Engineer: The target is ferrous iron transport protein A from Gammaproteobacteria: MLTLWDAPKGASVTITGLKQGLHQLVLNRLSEMGLDQGQTVLCLRRSPFNGPVVVAIADCVYSLEQQIASHIFIQPLS

The starting antibody Fv, numbered sequentially along its heavy (H:) and light (L:) chains, is: VH: QVQLVESGAEVKKPGSSVKVSCKASGGSFSTYSYSWVRQAPGRGLEWMGRFVAVFGTANYAQNFPGRVTITADKSTSTVYMELRSLTSDDTAVYYCARATNAGILDVWGQGTMVTVSS VL: AIRMTQSPSTLSASVGDRVTITCRASQTIYYDLAWYQQKPGKAPKLLIYDASTLQSGVPSRFSGSGSGTEFTLTISSLQPDDFATYYCQQTLDTLLVTFGQGTRLEIK

Co-folded model of the target and the binder:
Amino acid sequence: MLTLWDAPKGASVTITGLKQGLHQLVLNRLSEMGLDQGQTVLCLRRSPFNGPVVVAIADCVYSLEQQIASHIFIQPLS
Amino acid sequence: QVQLVESGAEVKKPGSSVKVSCKASGGSFSTYSYSWVRQAPGRGLEWMGRFVAVFGTANYAQNFPGRVTITADKSTSTVYMELRSLTSDDTAVYYCARATNAGILDVWGQGTMVTVSS
Amino acid sequence: AIRMTQSPSTLSASVGDRVTITCRASQTIYYDLAWYQQKPGKAPKLLIYDASTLQSGVPSRFSGSGSGTEFTLTISSLQPDDFATYYCQQTLDTLLVTFGQGTRLEIK
């Protein structure tokens, strides 16, 4: 399975689940952002030097650090 | 049964290039990523880069700046690694490996010996 | 890049011994660690993923533990087939994969 950390700039993906190991406070924050199973996410860009990936979720833009993005399973849209 | 079969051993001169192939069989090519990992004689494992089949994208290790190109042919389920500007330090066995579950390398090719000598 | 450091570099042991190999990451990698076994002339073989989950077909004498930055591979009773080189790999950063330098397990 791929993670959100694997998604290139311009990719549209669907959240398929979470990899174990994230703290409960992080899980709560992801739910508040709408990062639930089935949600479509657009990868807008990647920051240089292993910086955050910038994503769009339902017209909101978020910066996701590597440790968060690497625990979000995805599949490509289409 | 998933299998990765690599191309045969190569002997190369310094300054030349090598292109190693890795044919995947027994599974869906597009659902995986494929890494190239090399090992110089008596040395450890060195990751070179990967190809993500579903996105058609590649990522590269920092210690091969501008020297490595990883490509694929989806119609033949084959991944390629080209290493340019060879030196004797590039003498190694080159493995392809299939990644699953966020980068776990669960299936490996048999390895391709590349020898660089004048 | 996430640096992975194994210790010891070489370990001598006898059949029946309990052996432990350690792997340290330069930053937290949570549970995102795999262990591989490699015998001379052969490709590496996956033993353990997600720090402690045994790959199918791996003998139960192998176990893995740890999280964060410190991880161990343990062989509870060493068998002749276990003399090999062992590598850890972090699986957090799939864009820049890194391995430990290896631990060679030799017969005493």
């Amino acid at each position: 399975m791929l993670t959100l950390w694997d998604a290139p700039k311009g990719a549209s993906v669907t959240i398929t689940g979470l990899k174990q190991g994230l703290h409960q406070l992080v899980l709560n924050r992801l739910s508040e952002m709408g990062l639930d199973q089935g949600q479509t996410v657009l990868c807008l860009r990647r920051s240089p030097f292993n910086g955050p990936v910038v994503v769009a979720i339902a017209d909101c833009v978020y910066s996701l650090e590597q440790q968060i993005a690497s625990h979000i399973f995805i599949q490509p849209l289409s | 049964q998933v299998q990765l079969v690599e191309s045969g051993a190569e002997v190369k001169k310094p300054g030349s290039s090598v292109k190693v192939s890795c044919k995947a069989s027994g599974g869906s090519f597009s659902t995986y990523s494929y890494s190239w990992v090399r090992q110089a004689p008596g040395r450890g494992l060195e990751w070179m880069g990967r190809f993500v089949a579903v996105f058609g994208t590649a990522n590269y290790a920092q210690n091969f700046p501008g020297r490595v190109t990883i490509t694929a042919d989806k119609s033949t389920s084959t991944v390629y690694m080209e290493l340019r500007s060879l030196t004797s330090d590039d003498t190694a066995v080159y493995y392809c490996a299939r990644a699953t579950n966020a980068g776990i390398l669960d299936v490996w090719g048999q390895g391709t010996m590349v020898t660089v000598s004048s | 890049a996430i640096r992975m450091t194994q210790s010891p570099s070489t370990l001598s042991a006898s059949v029946g011994d309990r052996v432990t190999i350690t792997c340290r990451a330069s930053q937290t990698i949570y549970y995102d660690l795999a262990w591989y076994q490699q015998k001379p002339g052969k490709a590496p073989k996956l033993l353990i993923y997600d720090a402690s989950t045994l790959q199918s077909g791996v003998p139960s004498r192998f176990s893995g533990s740890g999280s964060g930055t410190e991880f161990t591979l343990t062989i509870s009773s060493l068998q002749p087939d276990d003399f090999a080189t062992y590598y850890c790999q972090q699986t957090l950063d799939t864009l820049l994969v890194t391995f430990g330098q290896g631990t060679r397990l030799e017969i005493k």

Analyst: Every structure and outcome here is a model's prediction rather than an experimental measurement.

Engineer: What does L:D32L, in CDR-L1, do to affinity?

Analyst: It lowers predicted affinity sharply. L:D32 forms a salt bridge with target K19 and a hydrogen bond to target H71. Leucine's side chain can make neither, which may be why the design has no reliable binding pose.

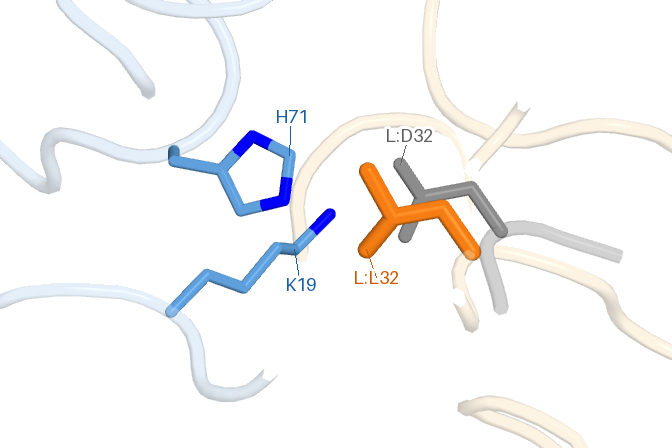
L:D32L beside target K19 and H71, with the old side chain gray, the new one orange and target residues blue. These views use one predicted model apiece and draw its polar contacts as dashes; only those that persist from model to model count as bonds in the text.

Engineer: Relative to the parent sequence, does L:L92S in CDR-L3 bind more tightly or more loosely?

Analyst: More tightly, by prediction, so it becomes the parent sequence. Leucine rests against target S70 and forms a backbone hydrogen bond there. Serine instead bonds to target Q66 through both backbone and side chain, suggesting that a polar residue suits this spot. L:T28 gains a backbone bond to target Q67, though the links from L:D32, L:D50 and L:D93 to target H71, K19 and Q66, respectively, are lost.

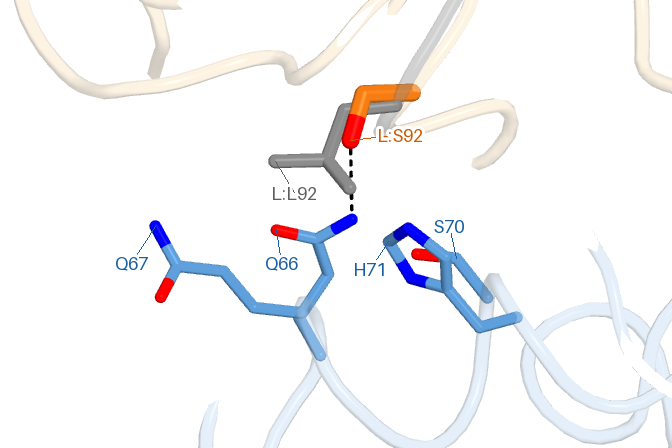
L:L92S with target Q66, Q67, S70 and H71.

Engineer: Do L:D93G and L:L95Q, in the same loop, make a better or worse binder?

Analyst: A much worse one, as modelled. L:D93 hydrogen-bonds to target W5 and N50, whereas glycine only grazes the target, and neighboring L:S92 loses its bonds to target Q66. L:Q95 lies against target W5 as leucine does, so glycine is the likelier cause, though the mutations aren't separated.

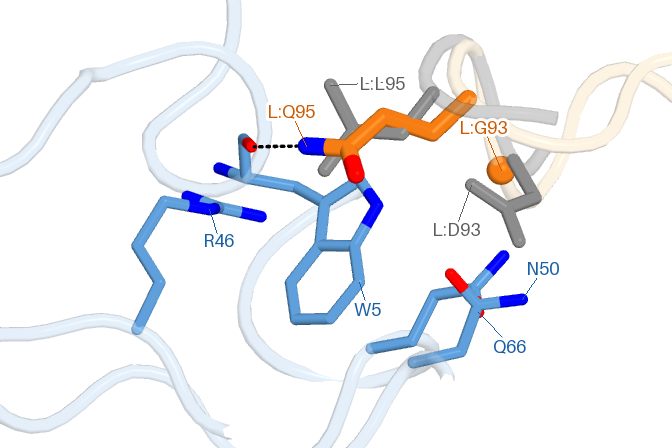
L:D93G and L:L95Q with target W5, R46, N50 and Q66.

Engineer: How does H:F55D in CDR-H2, together with L:Y30F in CDR-L1, affect affinity?

Analyst: Predicted affinity falls steeply, and no dependable pose emerges. H:F55 covers a largely nonpolar target patch of L2, A7, P8, A11, V13 and P76, where burying a charge is probably costly. L:Y30, lying against target G21, Q67 and H71, loses its hydroxyl. Either change could contribute.

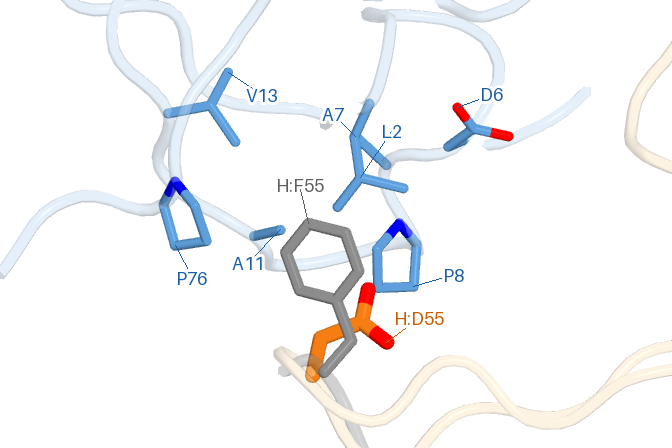
H:F55D laid onto the parent's pose, near target L2, A7, P8, A11, V13 and P76.

Engineer: Is the design with just H:F55Q tighter or looser?

Analyst: Far looser in the prediction, again without a trustworthy pose. Glutamine is neutral, so losing the aromatic ring over that patch appears harmful even when no charge is added.

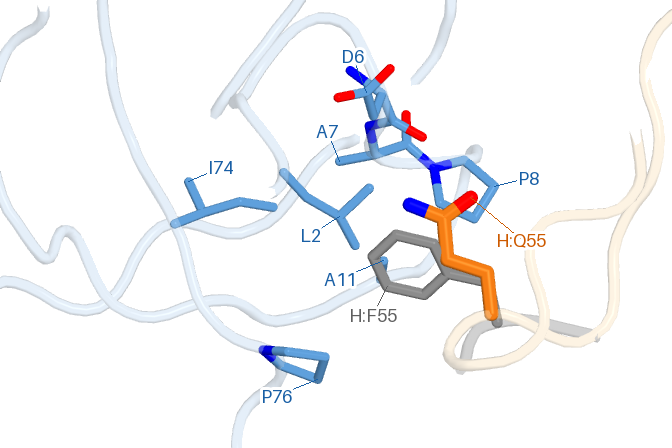
H:F55Q laid onto the parent's pose, near target L2, A7, P8, A11 and P76.

Engineer: Is the binder better or worse with H:F55W and L:S92D?

Analyst: It is predicted to be better, and both carry forward. Tryptophan keeps an aromatic face on the patch, giving up target V13 but reaching D6 and I74. L:D92 retains the bonds to target Q66 and adds a backbone bond to S70. Elsewhere, L:Y31 meets target Q20, L:D32 regains target H71, and L:T91 makes a backbone bond to target K19. Neither mutation can be credited alone.

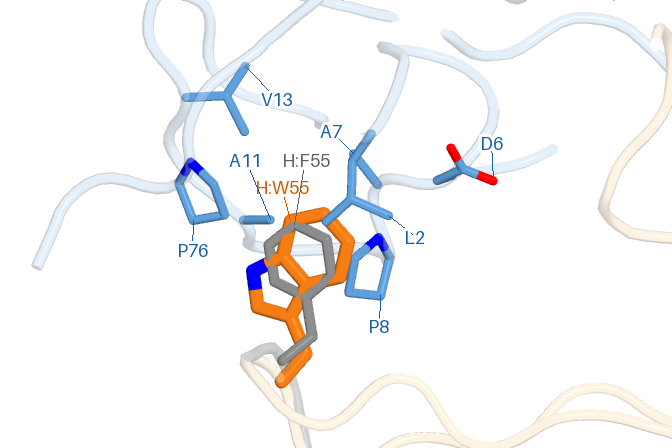
H:F55W with target L2, D6, A7, P8, A11, V13 and P76.

Engineer: What happens to affinity with H:A102P, in CDR-H3?

Analyst: Computed affinity rises, making this the parent sequence. Alanine's backbone hydrogen bond with target M1 gives way to proline nestling against target M1, L2, T3 and F73. The ring's fit, and perhaps a stiffer loop, seem to outweigh losing both that bond and the one from L:T91 to target K19.

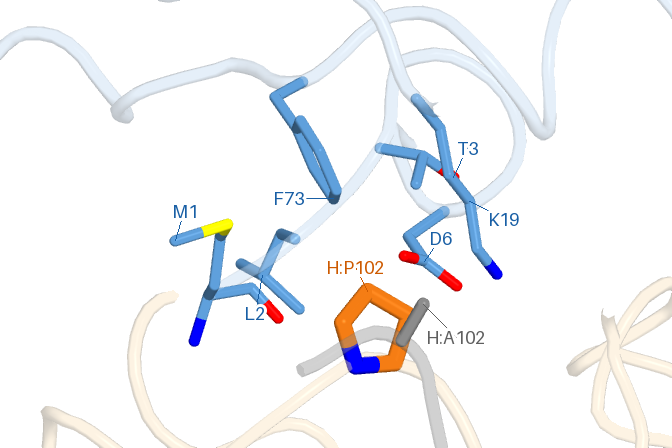
H:A102P with target M1, L2, T3 and F73.

Engineer: Does H:P102M tighten or loosen binding?

Analyst: It loosens predicted binding greatly. Methionine only brushes target M1, abandoning proline's other contacts. H:V52 also leaves target L2, and L:Y31 leaves target Q20 and G21. A long, flexible chain apparently cannot replace the compact ring.

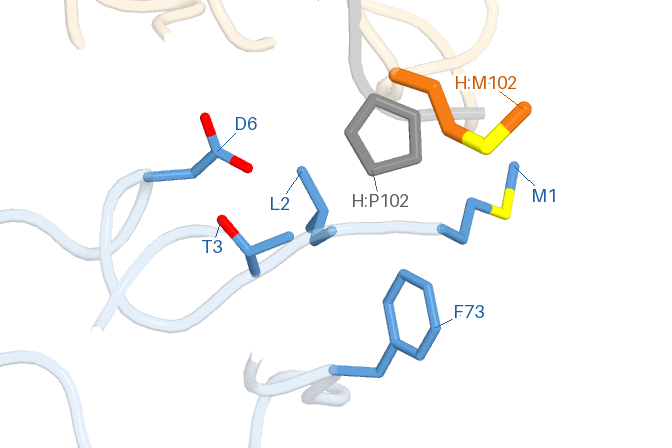
H:P102M with target M1, L2, T3 and F73.

Engineer: Do L:Y30I and L:Y31M give a better or worse binder?

Analyst: A worse one, by prediction. L:I30 still touches target G21 and Q67, but lacks tyrosine's hydrogen bond to Q67 and its contact with H71. L:M31 keeps target Q20 and loses G21. L:D92 shifts a hydrogen bond from target Q66 to Q67, and L:D50 regains its salt bridge with target K19, seemingly too little to make up for the tyrosines.

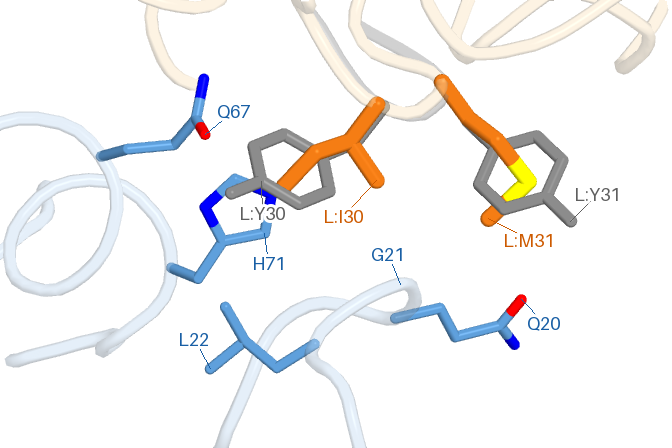
L:Y30I and L:Y31M with target Q20, G21, L22, Q67 and H71.

Engineer: What does H:P102L do to affinity?

Analyst: Modelled affinity drops a long way. Of proline's target partners, leucine keeps only F73. H:N101 gains a hydrogen bond to the backbone of target M1, but H:V52, L:Y30 and L:Y31 each lose some packing. As with methionine, shape seems to matter more than hydrophobicity alone.

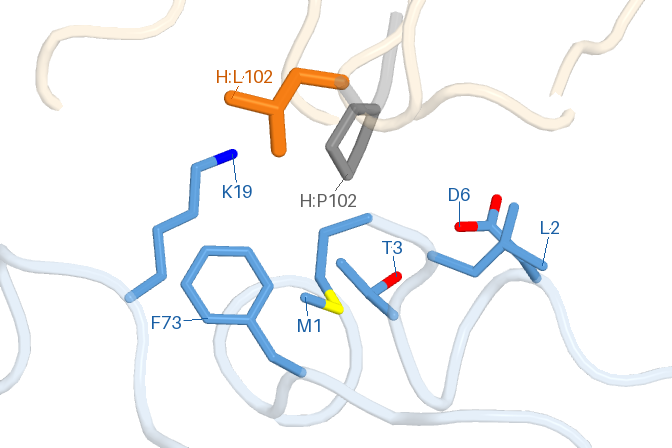
H:P102L with target M1, L2, T3 and F73.

Engineer: Against the parent sequence, is H:T31P in CDR-H1 tighter or looser?

Analyst: Neither; expected affinity is about the same, so the parent sequence stays. Both residues merely skim target M1, leaving little to gain or lose.

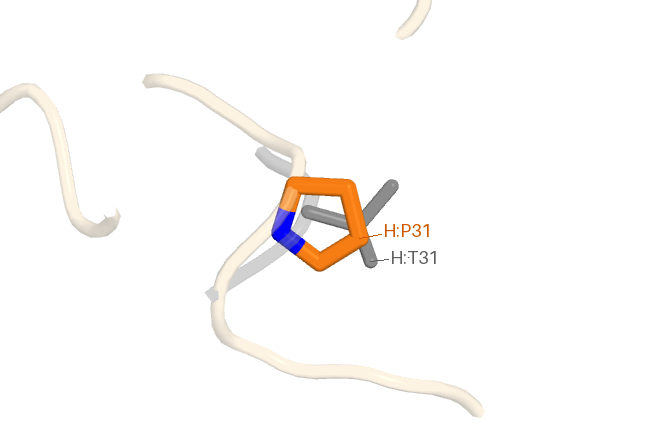
H:T31P, with no target residue close enough to draw.

Engineer: Is a design with L:Q27R in CDR-L1 and L:T91W in CDR-L3 better or worse?

Analyst: Far worse, as computed. Both original residues hardly reach the target. Arginine now bonds to target Q66 and leans on Q67, while tryptophan presses against target K19. However, H:P102 loses target F73, L:Y31 loses target Q20, and L:D32 loses its bond to target H71. The added bulk may displace established contacts, though which mutation matters is unclear.

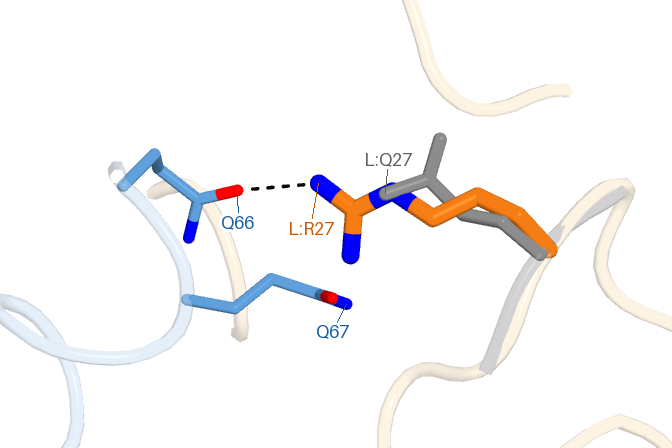
L:Q27R with target Q66 and Q67.

Engineer: How does affinity respond to L:T94K, in CDR-L3?

Analyst: It is predicted to fall sharply. Threonine hydrogen-bonds to target D6, and the lysine design cannot be placed with confidence. Lysine might seem a natural partner for aspartate, but H:R50 already forms a salt bridge there, and another long, positive side chain may not fit.

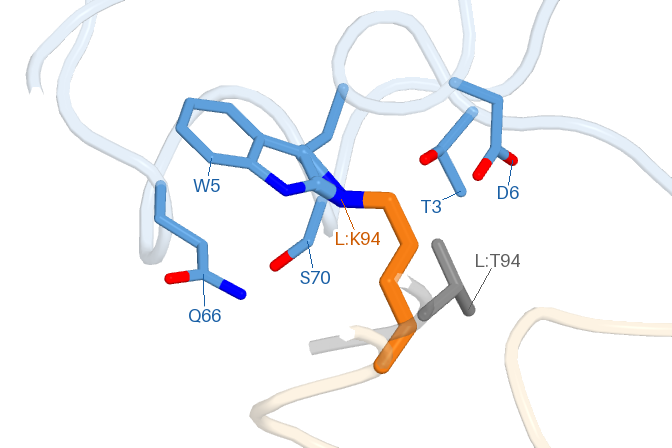
L:T94K with target T3, W5, D6, Q66 and S70.

Engineer: Is binding tighter or looser with H:V54L in CDR-H2 and L:Y30D?

Analyst: Much looser, as modelled. H:L54 keeps target P76 and adds L2, but H:W55 loses its hold on target P76. L:D30 scarcely reaches target G21, Q67 and H71, the surface tyrosine covers. That fits a need for a large side chain there, although the heavy-chain mutation may share responsibility.

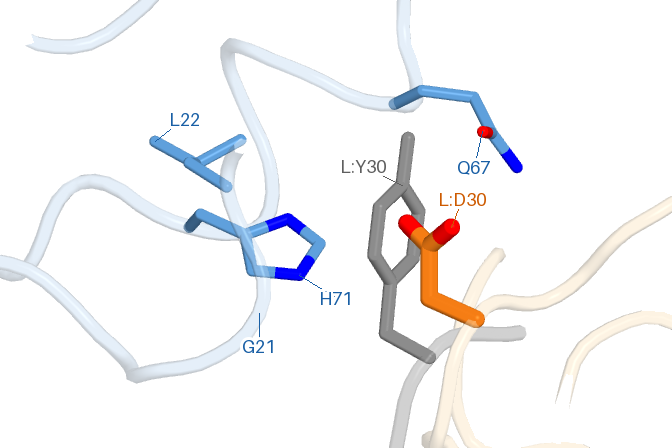
L:Y30D with target G21, L22, Q67 and H71.

Engineer: Does L:D32E, with L:L96S in CDR-L3, make the binder better or worse?

Analyst: Far worse in the prediction, with no credible pose. Glutamate keeps the charge, but its extra length may spoil the geometry with target K19 and H71. Serine removes the leucine side chain that rests on target N50. Their effects can't be separated.

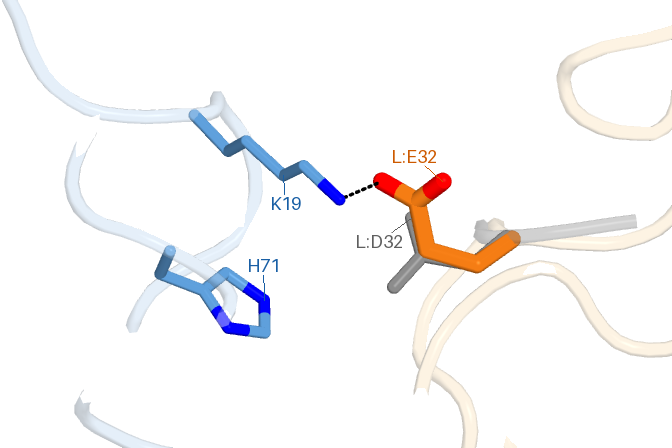
L:D32E with target K19 and H71.

Engineer: Which design is best overall?

Analyst: The one carrying H:F55W, H:A102P and L:L92D, the last reached through serine. It is predicted to bind far better than the start, with a confidently modelled interface: VH: QVQLVESGAEVKKPGSSVKVSCKASGGSFSTYSYSWVRQAPGRGLEWMGRFVAVWGTANYAQNFPGRVTITADKSTSTVYMELRSLTSDDTAVYYCARATNPGILDVWGQGTMVTVSS VL: AIRMTQSPSTLSASVGDRVTITCRASQTIYYDLAWYQQKPGKAPKLLIYDASTLQSGVPSRFSGSGSGTEFTLTISSLQPDDFATYYCQQTDDTLLVTFGQGTRLEIK

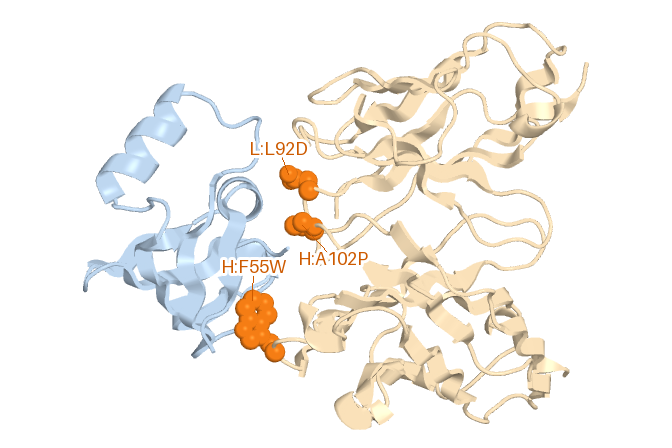
The whole final complex, with the target pale blue, the binder pale orange and side chains that differ from the start as orange spheres.

Engineer: What does this target want from a binder?

Analyst: The predictions favor an aromatic residue at H:55 over the target's nonpolar patch around L2 and P8, and compact proline at H:102 against the target's N-terminus and F73. On the light chain they favor short polar side chains: serine or aspartate at L:92 for target Q66, L:D32 for target K19, and L:T94 for target D6. Paired mutations also suggest keeping L:D93 by target W5 and N50, and L:Y30 and L:Y31 around target G21. They disfavor a polar, nonaromatic residue at H:55, longer hydrophobic chains at H:102, leucine at L:32, lysine at L:94, and bulk that gains new contacts at the expense of existing ones.